A lone tryptophan marks this site on phosphoserine phosphatase from leotiomyceta, sitting on an aromatic-rich helix near a largely hydrophobic strand. The binder is an 82-residue minibinder. All structures and binding effects here come from computation, not measurement.

Target: MSSTSLSYLKTNPQIIFFTDFDGTITLEDSNDFMTDNLGYGYTKRRQGNIDVLENKISFRDSFRDMLDSIKTPFNECLDQLRKNMRLDPYFAQFYYWAKDNNVPIVVLSSGMVPVIKTLLETLLGHPLDDHLTIVANEVESRDGQDINSPGGWQIKYHDDR

Starting binder: MKRPFAGIVVSYGNKFVVVFENEATDEEIEEMKELGKETVKELAGIESDEGINVSEVIESDSFKKFPEKVLKNIEEEKKKRQ

This is the structural model for those sequences.
Amino acid sequence: MSSTSLSYLKTNPQIIFFTDFDGTITLEDSNDFMTDNLGYGYTKRRQGNIDVLENKISFRDSFRDMLDSIKTPFNECLDQLRKNMRLDPYFAQFYYWAKDNNVPIVVLSSGMVPVIKTLLETLLGHPLDDHLTIVANEVESRDGQDINSPGGWQIKYHDDR
Amino acid sequence: MKRPFAGIVVSYGNKFVVVFENEATDEEIEEMKELGKETVKELAGIESDEGINVSEVIESDSFKKFPEKVLKNIEEEKKKRQ
């Protein structure tokens, strides 16, 4: 069984660094922010979290319900996140240290690649390169709609099992 | 209960895999250890867990001092193997 592919690595590094994104690299959780402010809101999100802890629904189903409640066009979601998300105050220093020392960074997240990429590029102030890899879910059209139209996007889970 | 700034260092030979999360439950920590073991096996080209070392590094300041503590742990582990 191949549980983790390292095909994204350009080197055979001595040290590789895996990190979560929301609440780790960022001070805030981007999915919570969008759900609370653009989706079905804080109270229902909290109940969903409780339902997952009590095994009434899966994390995957609860997370999809949160994101499906957001009808804001995807580009407008990204605009709101850019305005409201902040990096951990030491992450930029760590990012450049890792780059200078040939330590690849792998961001593992249950979130969406375009969100993470946009936030990192905006908050670091430059495009990412292959020193940092994002392993997360994708965004797809809902029912063939433009993802930048109201209700036009949904999460596409990378794990098909 | 989540633990602040959990870091797992998994090593084999001269290969080190660090898995970091700001706050992690005990269940998440076990998942981090498994990710580390699978990754270091692929990085080192081995199929068995034999000889794999797992250590925990707990830190209260997110990215401030954590990389330096991890590097210190790695250097100490290398010295034990000389």

In the starting model, the binder's second strand pairs with the target's strand around I16 and F18. Its first helix meets the target's N-terminal segment, and its second covers target Y90, F94 and W97. Each substitution is made in the incumbent, the best binder so far.

## Step 1: E42M

Computed against the incumbent, E42M is strongly negative for binding. In the binder's first helix, E42 rests against target S5 and L6 and hydrogen-bonds to the L6 backbone. Methionine is a poor substitute for that acceptor, which may be why the variant cannot be placed reliably on the target.

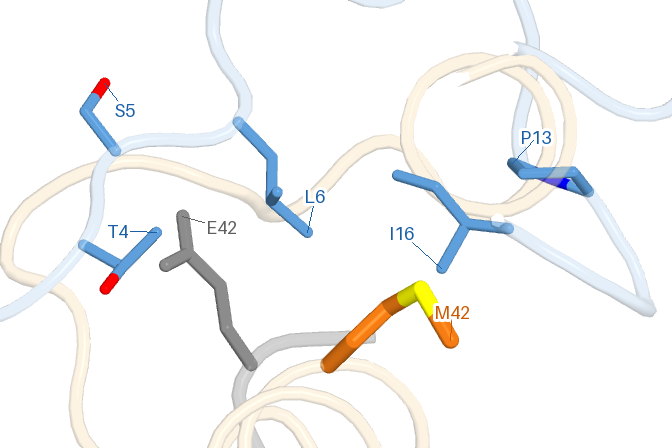
E42M overlaid on the earlier pose near target S5 and L6, with the old side chain gray, the new one orange and target residues blue. The close-ups each come from a single predicted structure, whose polar contacts are dashed; the discussion ignores those that don't recur across predictions.

## Step 2: T39F

If T39F is made, binding is likely to be much poorer. Binder T39, on the same helix, sits against target L6 and F18. The variant has no dependable docked model, so I can only infer that a phenyl ring is too large for this space.

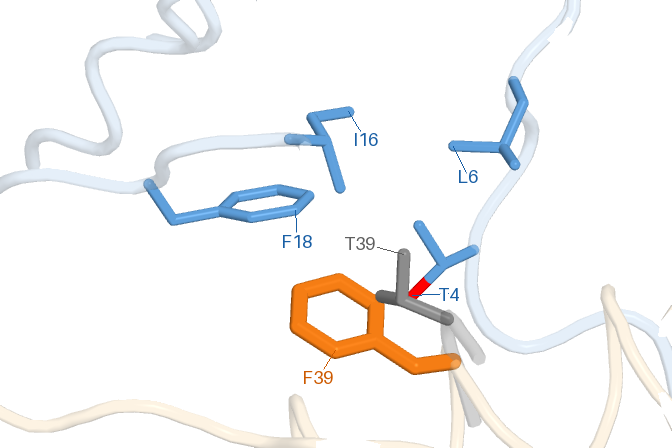
T39F overlaid on the earlier pose near target L6 and F18.

## Step 3: K15W

K15W compromises predicted affinity. On the binder's pairing strand, K15 hydrogen-bonds to target N12 and to the backbone of N12 and P13. Tryptophan trades all that for contact with target Q14, and binder E42 also loses its bond to target L6. The lost polar contacts are the likely cost.

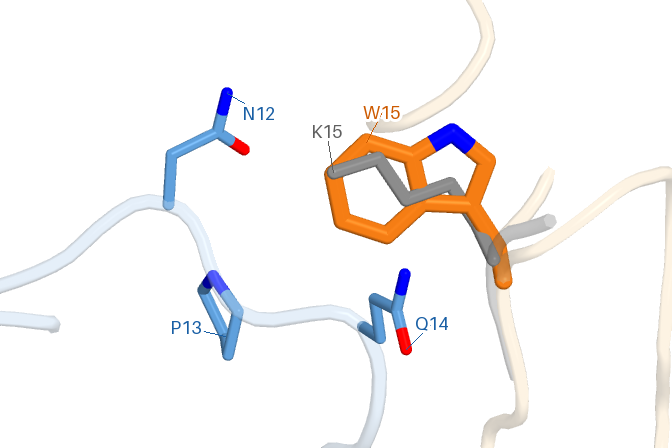
K15W with target N12, P13 and Q14.

## Step 4: K78I

The K78I variant is modelled as neither stronger nor weaker than the incumbent. Late in the binder's second helix, K78 hydrogen-bonds to target Q14, which isoleucine only grazes. That bond seems dispensable, perhaps because water competes for it.

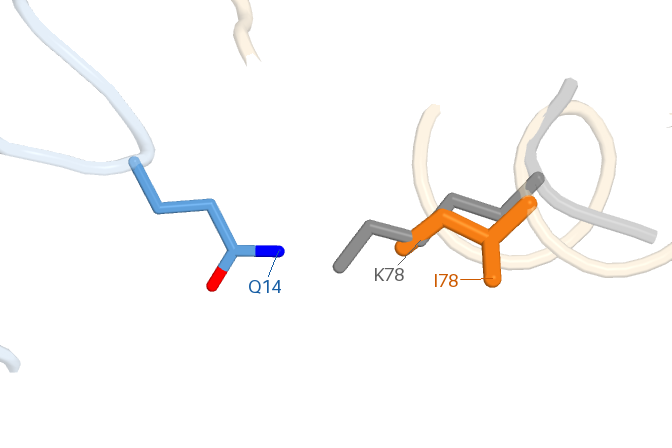
K78I with target Q14.

## Step 5: E42F

With E42F introduced, predicted affinity falls sharply. As with methionine, the side chain cannot reproduce the bond to the target's L6 backbone, and no trustworthy complex emerges. Both results suggest that hydrophobic bulk cannot replace this glutamate.

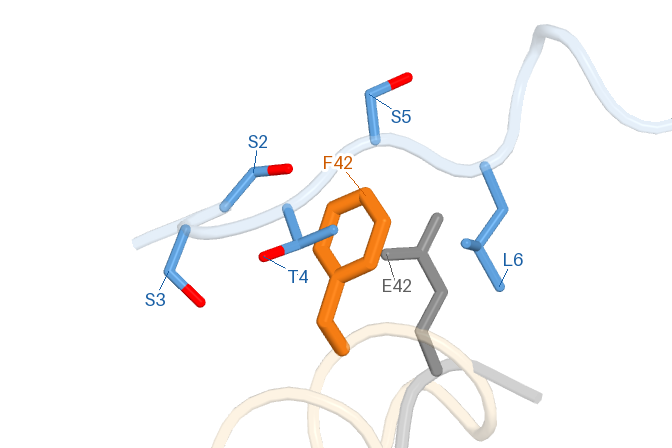
E42F overlaid on the earlier pose beside target S2 through L6.

## Step 6: E38L

As a variant of the incumbent, E38L is predicted to be a far weaker binder. Binder E38 lies a turn from E42 and touches target S3. With leucine, the binder's placement becomes uncertain. A polar residue may suit this serine-rich segment better, but so modest a contact does not explain so large a loss.

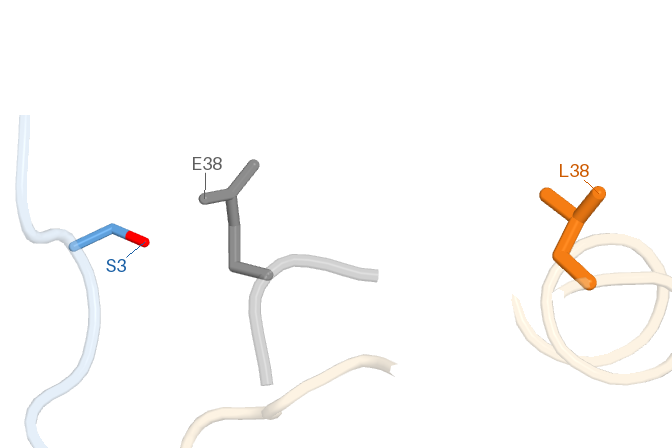
E38L overlaid on the earlier pose beside target S3.

## Step 7: N14T

Computed against the incumbent, N14T is flat for binding. Binder N14, in the loop before the pairing strand, only brushes target Q14. With threonine, the binder's backbone hydrogen-bonds to Q14, apparently to little benefit. The starting design remains the incumbent.

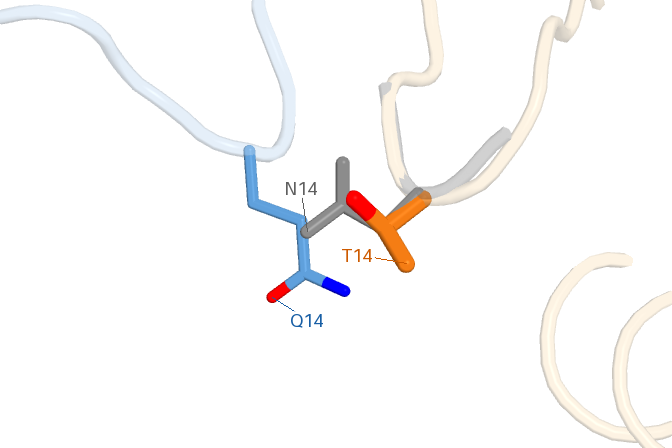
N14T with target Q14.

## Step 8: K64E

If K64E is made, binding is likely to be better. In the binder's second helix, K64 leans on target Y90. Glutamate keeps that contact and adds a hydrogen bond, plausibly helping because a carboxylate is a good partner for a tyrosine hydroxyl.

Other contacts shift too: binder F5 reaches target T24 and binder L35 reaches target M1, while binder F20 loses its backbone bond to target D20. The new bond may therefore be only part of the explanation. K64E is carried forward.

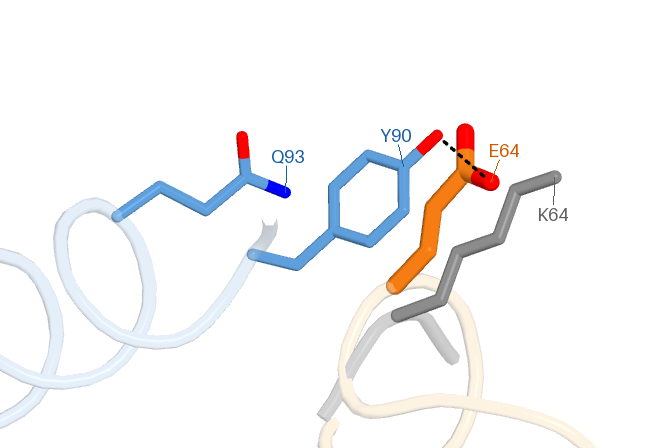
K64E with target Y90 and Q93.

## Step 9: K15Y

K15Y lowers predicted affinity. Tyrosine touches target N12 and still hydrogen-bonds to it, but gives up lysine's bonds to the N12 and P13 backbone. Tryptophan loses these too, suggesting that the loop's carbonyls prefer a flexible, charged donor.

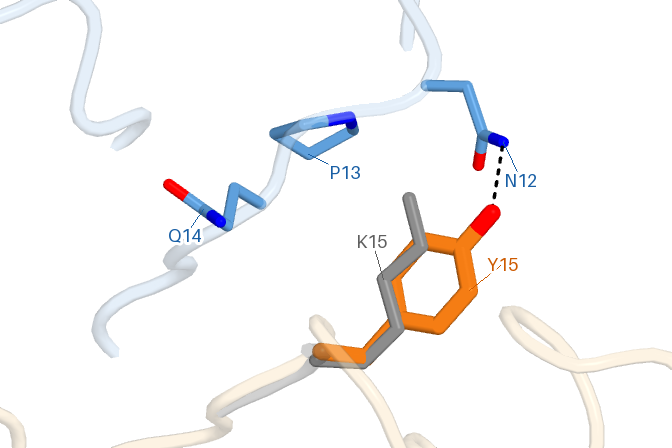
K15Y with target N12, P13 and Q14.

## Step 10: F16H

Built from the incumbent, the F16H variant is expected to bind about equally well. Binder F16 pairs through its backbone with target Q14 and I16. Histidine preserves this and adds contact with target I15. Main-chain pairing probably matters more here than the choice of ring.

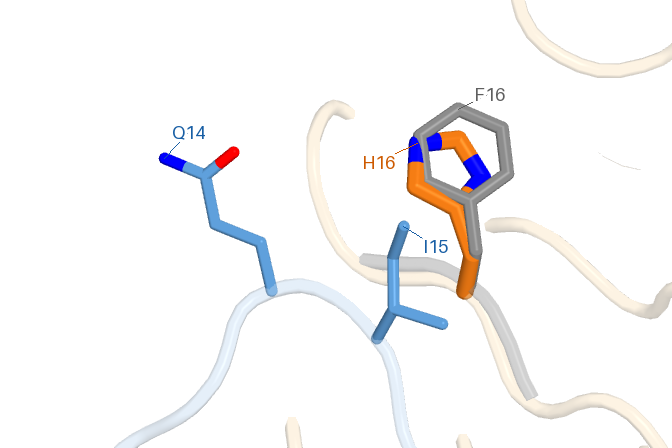
F16H with target Q14 and I15.

## Step 11: N22D

With N22D introduced, predicted affinity holds steady. At the end of the pairing strand, binder N22 touches target T24 and bonds to it through its own backbone. Aspartate keeps both interactions, adding a side-chain bond to T24 and contact with target G23. It also puts negative charge near target D20, which may cancel the gain.

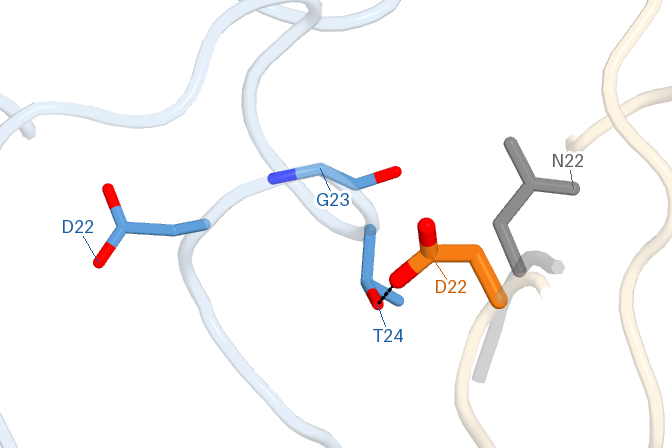
N22D with target D22, G23 and T24.

## Step 12: N14I

As a variant of the incumbent, N14I is a weaker binder in the model. Isoleucine, like asparagine, scarcely reaches target Q14, so the local contacts do not explain the drop. Farther away, binder L35 loses target M1 and L108. Since threonine is tolerated, this loop may prefer a polar residue.

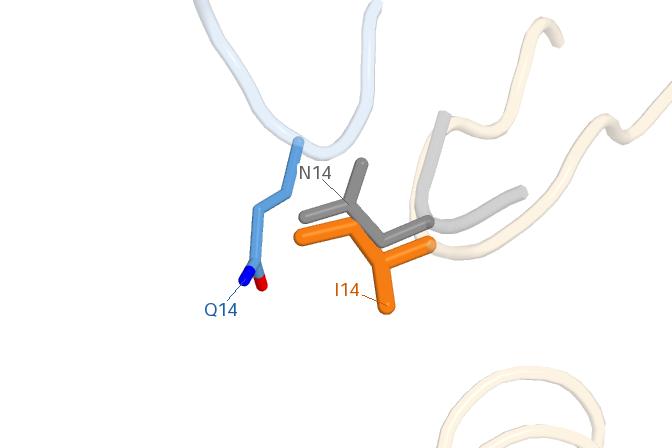
N14I with target Q14.

## Step 13: L71Y

Computed against the incumbent, L71Y leaves binding essentially unchanged. In the binder's second helix, L71 lies against target W97. Tyrosine keeps that contact and extends to target I15. There seems to be room for a ring, though leucine appears to cover the patch adequately.

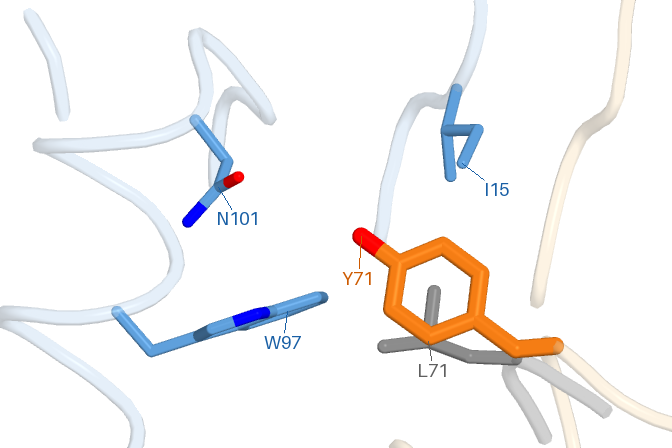
L71Y with target I15, W97 and N101.

## Step 14: N22Y

If N22Y is made, binding is likely to be comparable. Tyrosine lies against target G23 and T24, and the binder's backbone bond to T24 survives. That bond persists with asparagine, aspartate and tyrosine, which may explain the position's tolerance.

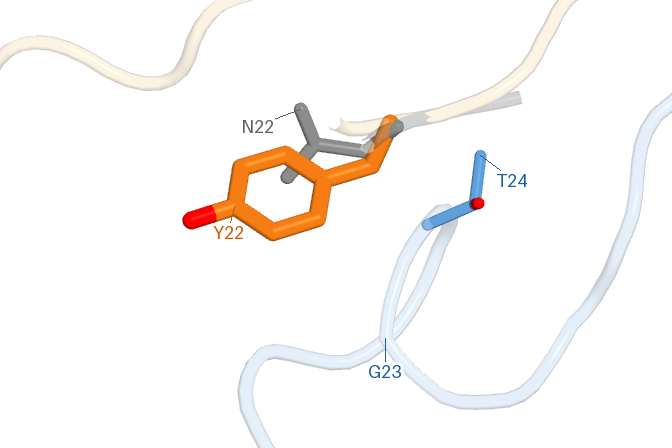
N22Y with target G23 and T24.

## Step 15: V18Y

V18Y spares predicted affinity. Binder V18, in the middle of the pairing strand, shares backbone bonds with target I16 and F18 and touches target F17. Tyrosine keeps these and reaches target I15. Binder F20 regains its bond to target D20 but loses target T24, so gains and losses may balance. The incumbent still carries only K64E.

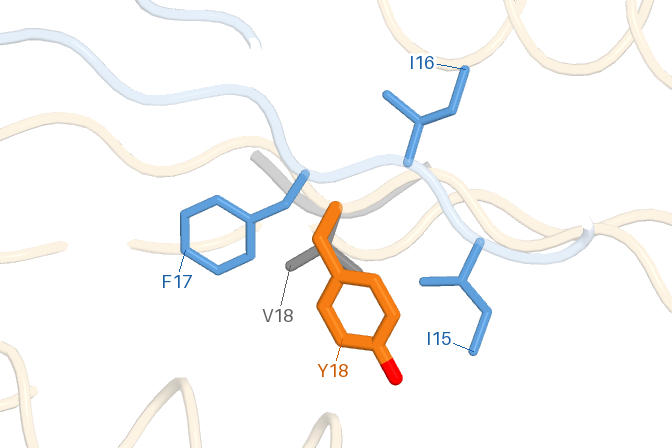
V18Y with target I15, I16 and F17.

## Step 16: P67V

The P67V variant is predicted to bind more strongly than the incumbent. In the binder's second helix, P67 touches target F94, whereas valine reaches both Y90 and F94. Its branched side chain plausibly fits these rings better, and replacing proline restores a backbone NH that could steady the helix. The gain comes despite some lost contacts, including binder F63 with target T24. P67V is carried forward.

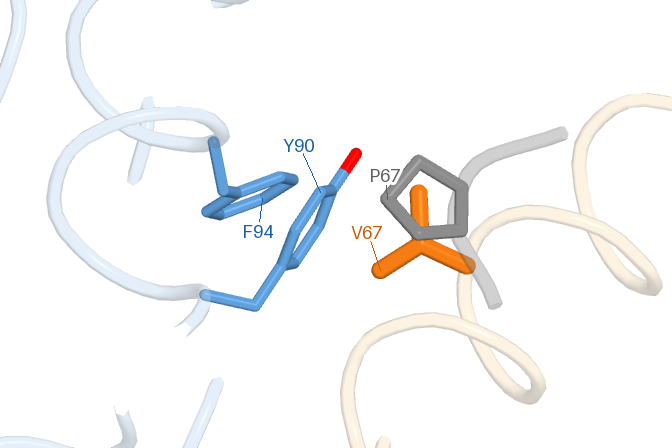
P67V with target Y90 and F94.

## What the target wants

The best design combines K64E and P67V and is predicted to bind far better than the start, with a confidently modelled interface.

Final binder: MKRPFAGIVVSYGNKFVVVFENEATDEEIEEMKELGKETVKELAGIESDEGINVSEVIESDSFEKFVEKVLKNIEEEKKKRQ

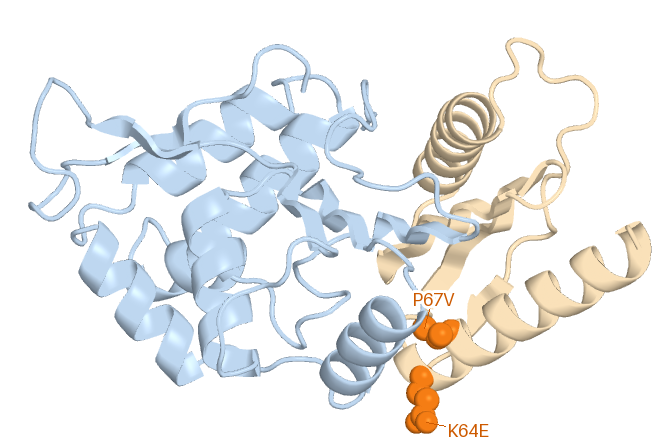
The whole final complex, with the target pale blue, the binder pale orange and the side chains that differ from the start as orange spheres.

The predictions favor a binder strand whose backbone, at positions 16 through 20, pairs with target Q14, I16 and F18, with hydrophobic side chains against target I16, F17 and F18. Larger rings at binder positions 18, 22 and 71 are tolerated but bring no predicted gain.

Over the target's aromatic helix, they favor valine at binder position 67, alongside F63 and L71, both retained from the start. Glutamate is preferred to lysine at binder position 64, although in the final model it touches target Y90 without the hydrogen bond.

Toward the target's N-terminal segment, the predictions favor keeping binder K15 as a donor to the backbone, a small residue such as T39, and the glutamates at 38 and 42. Avoid aromatics at binder positions 15 and 39, isoleucine at 14, and hydrophobic replacements at 38 and 42. The largest predicted losses all come from changes to the binder's first helix.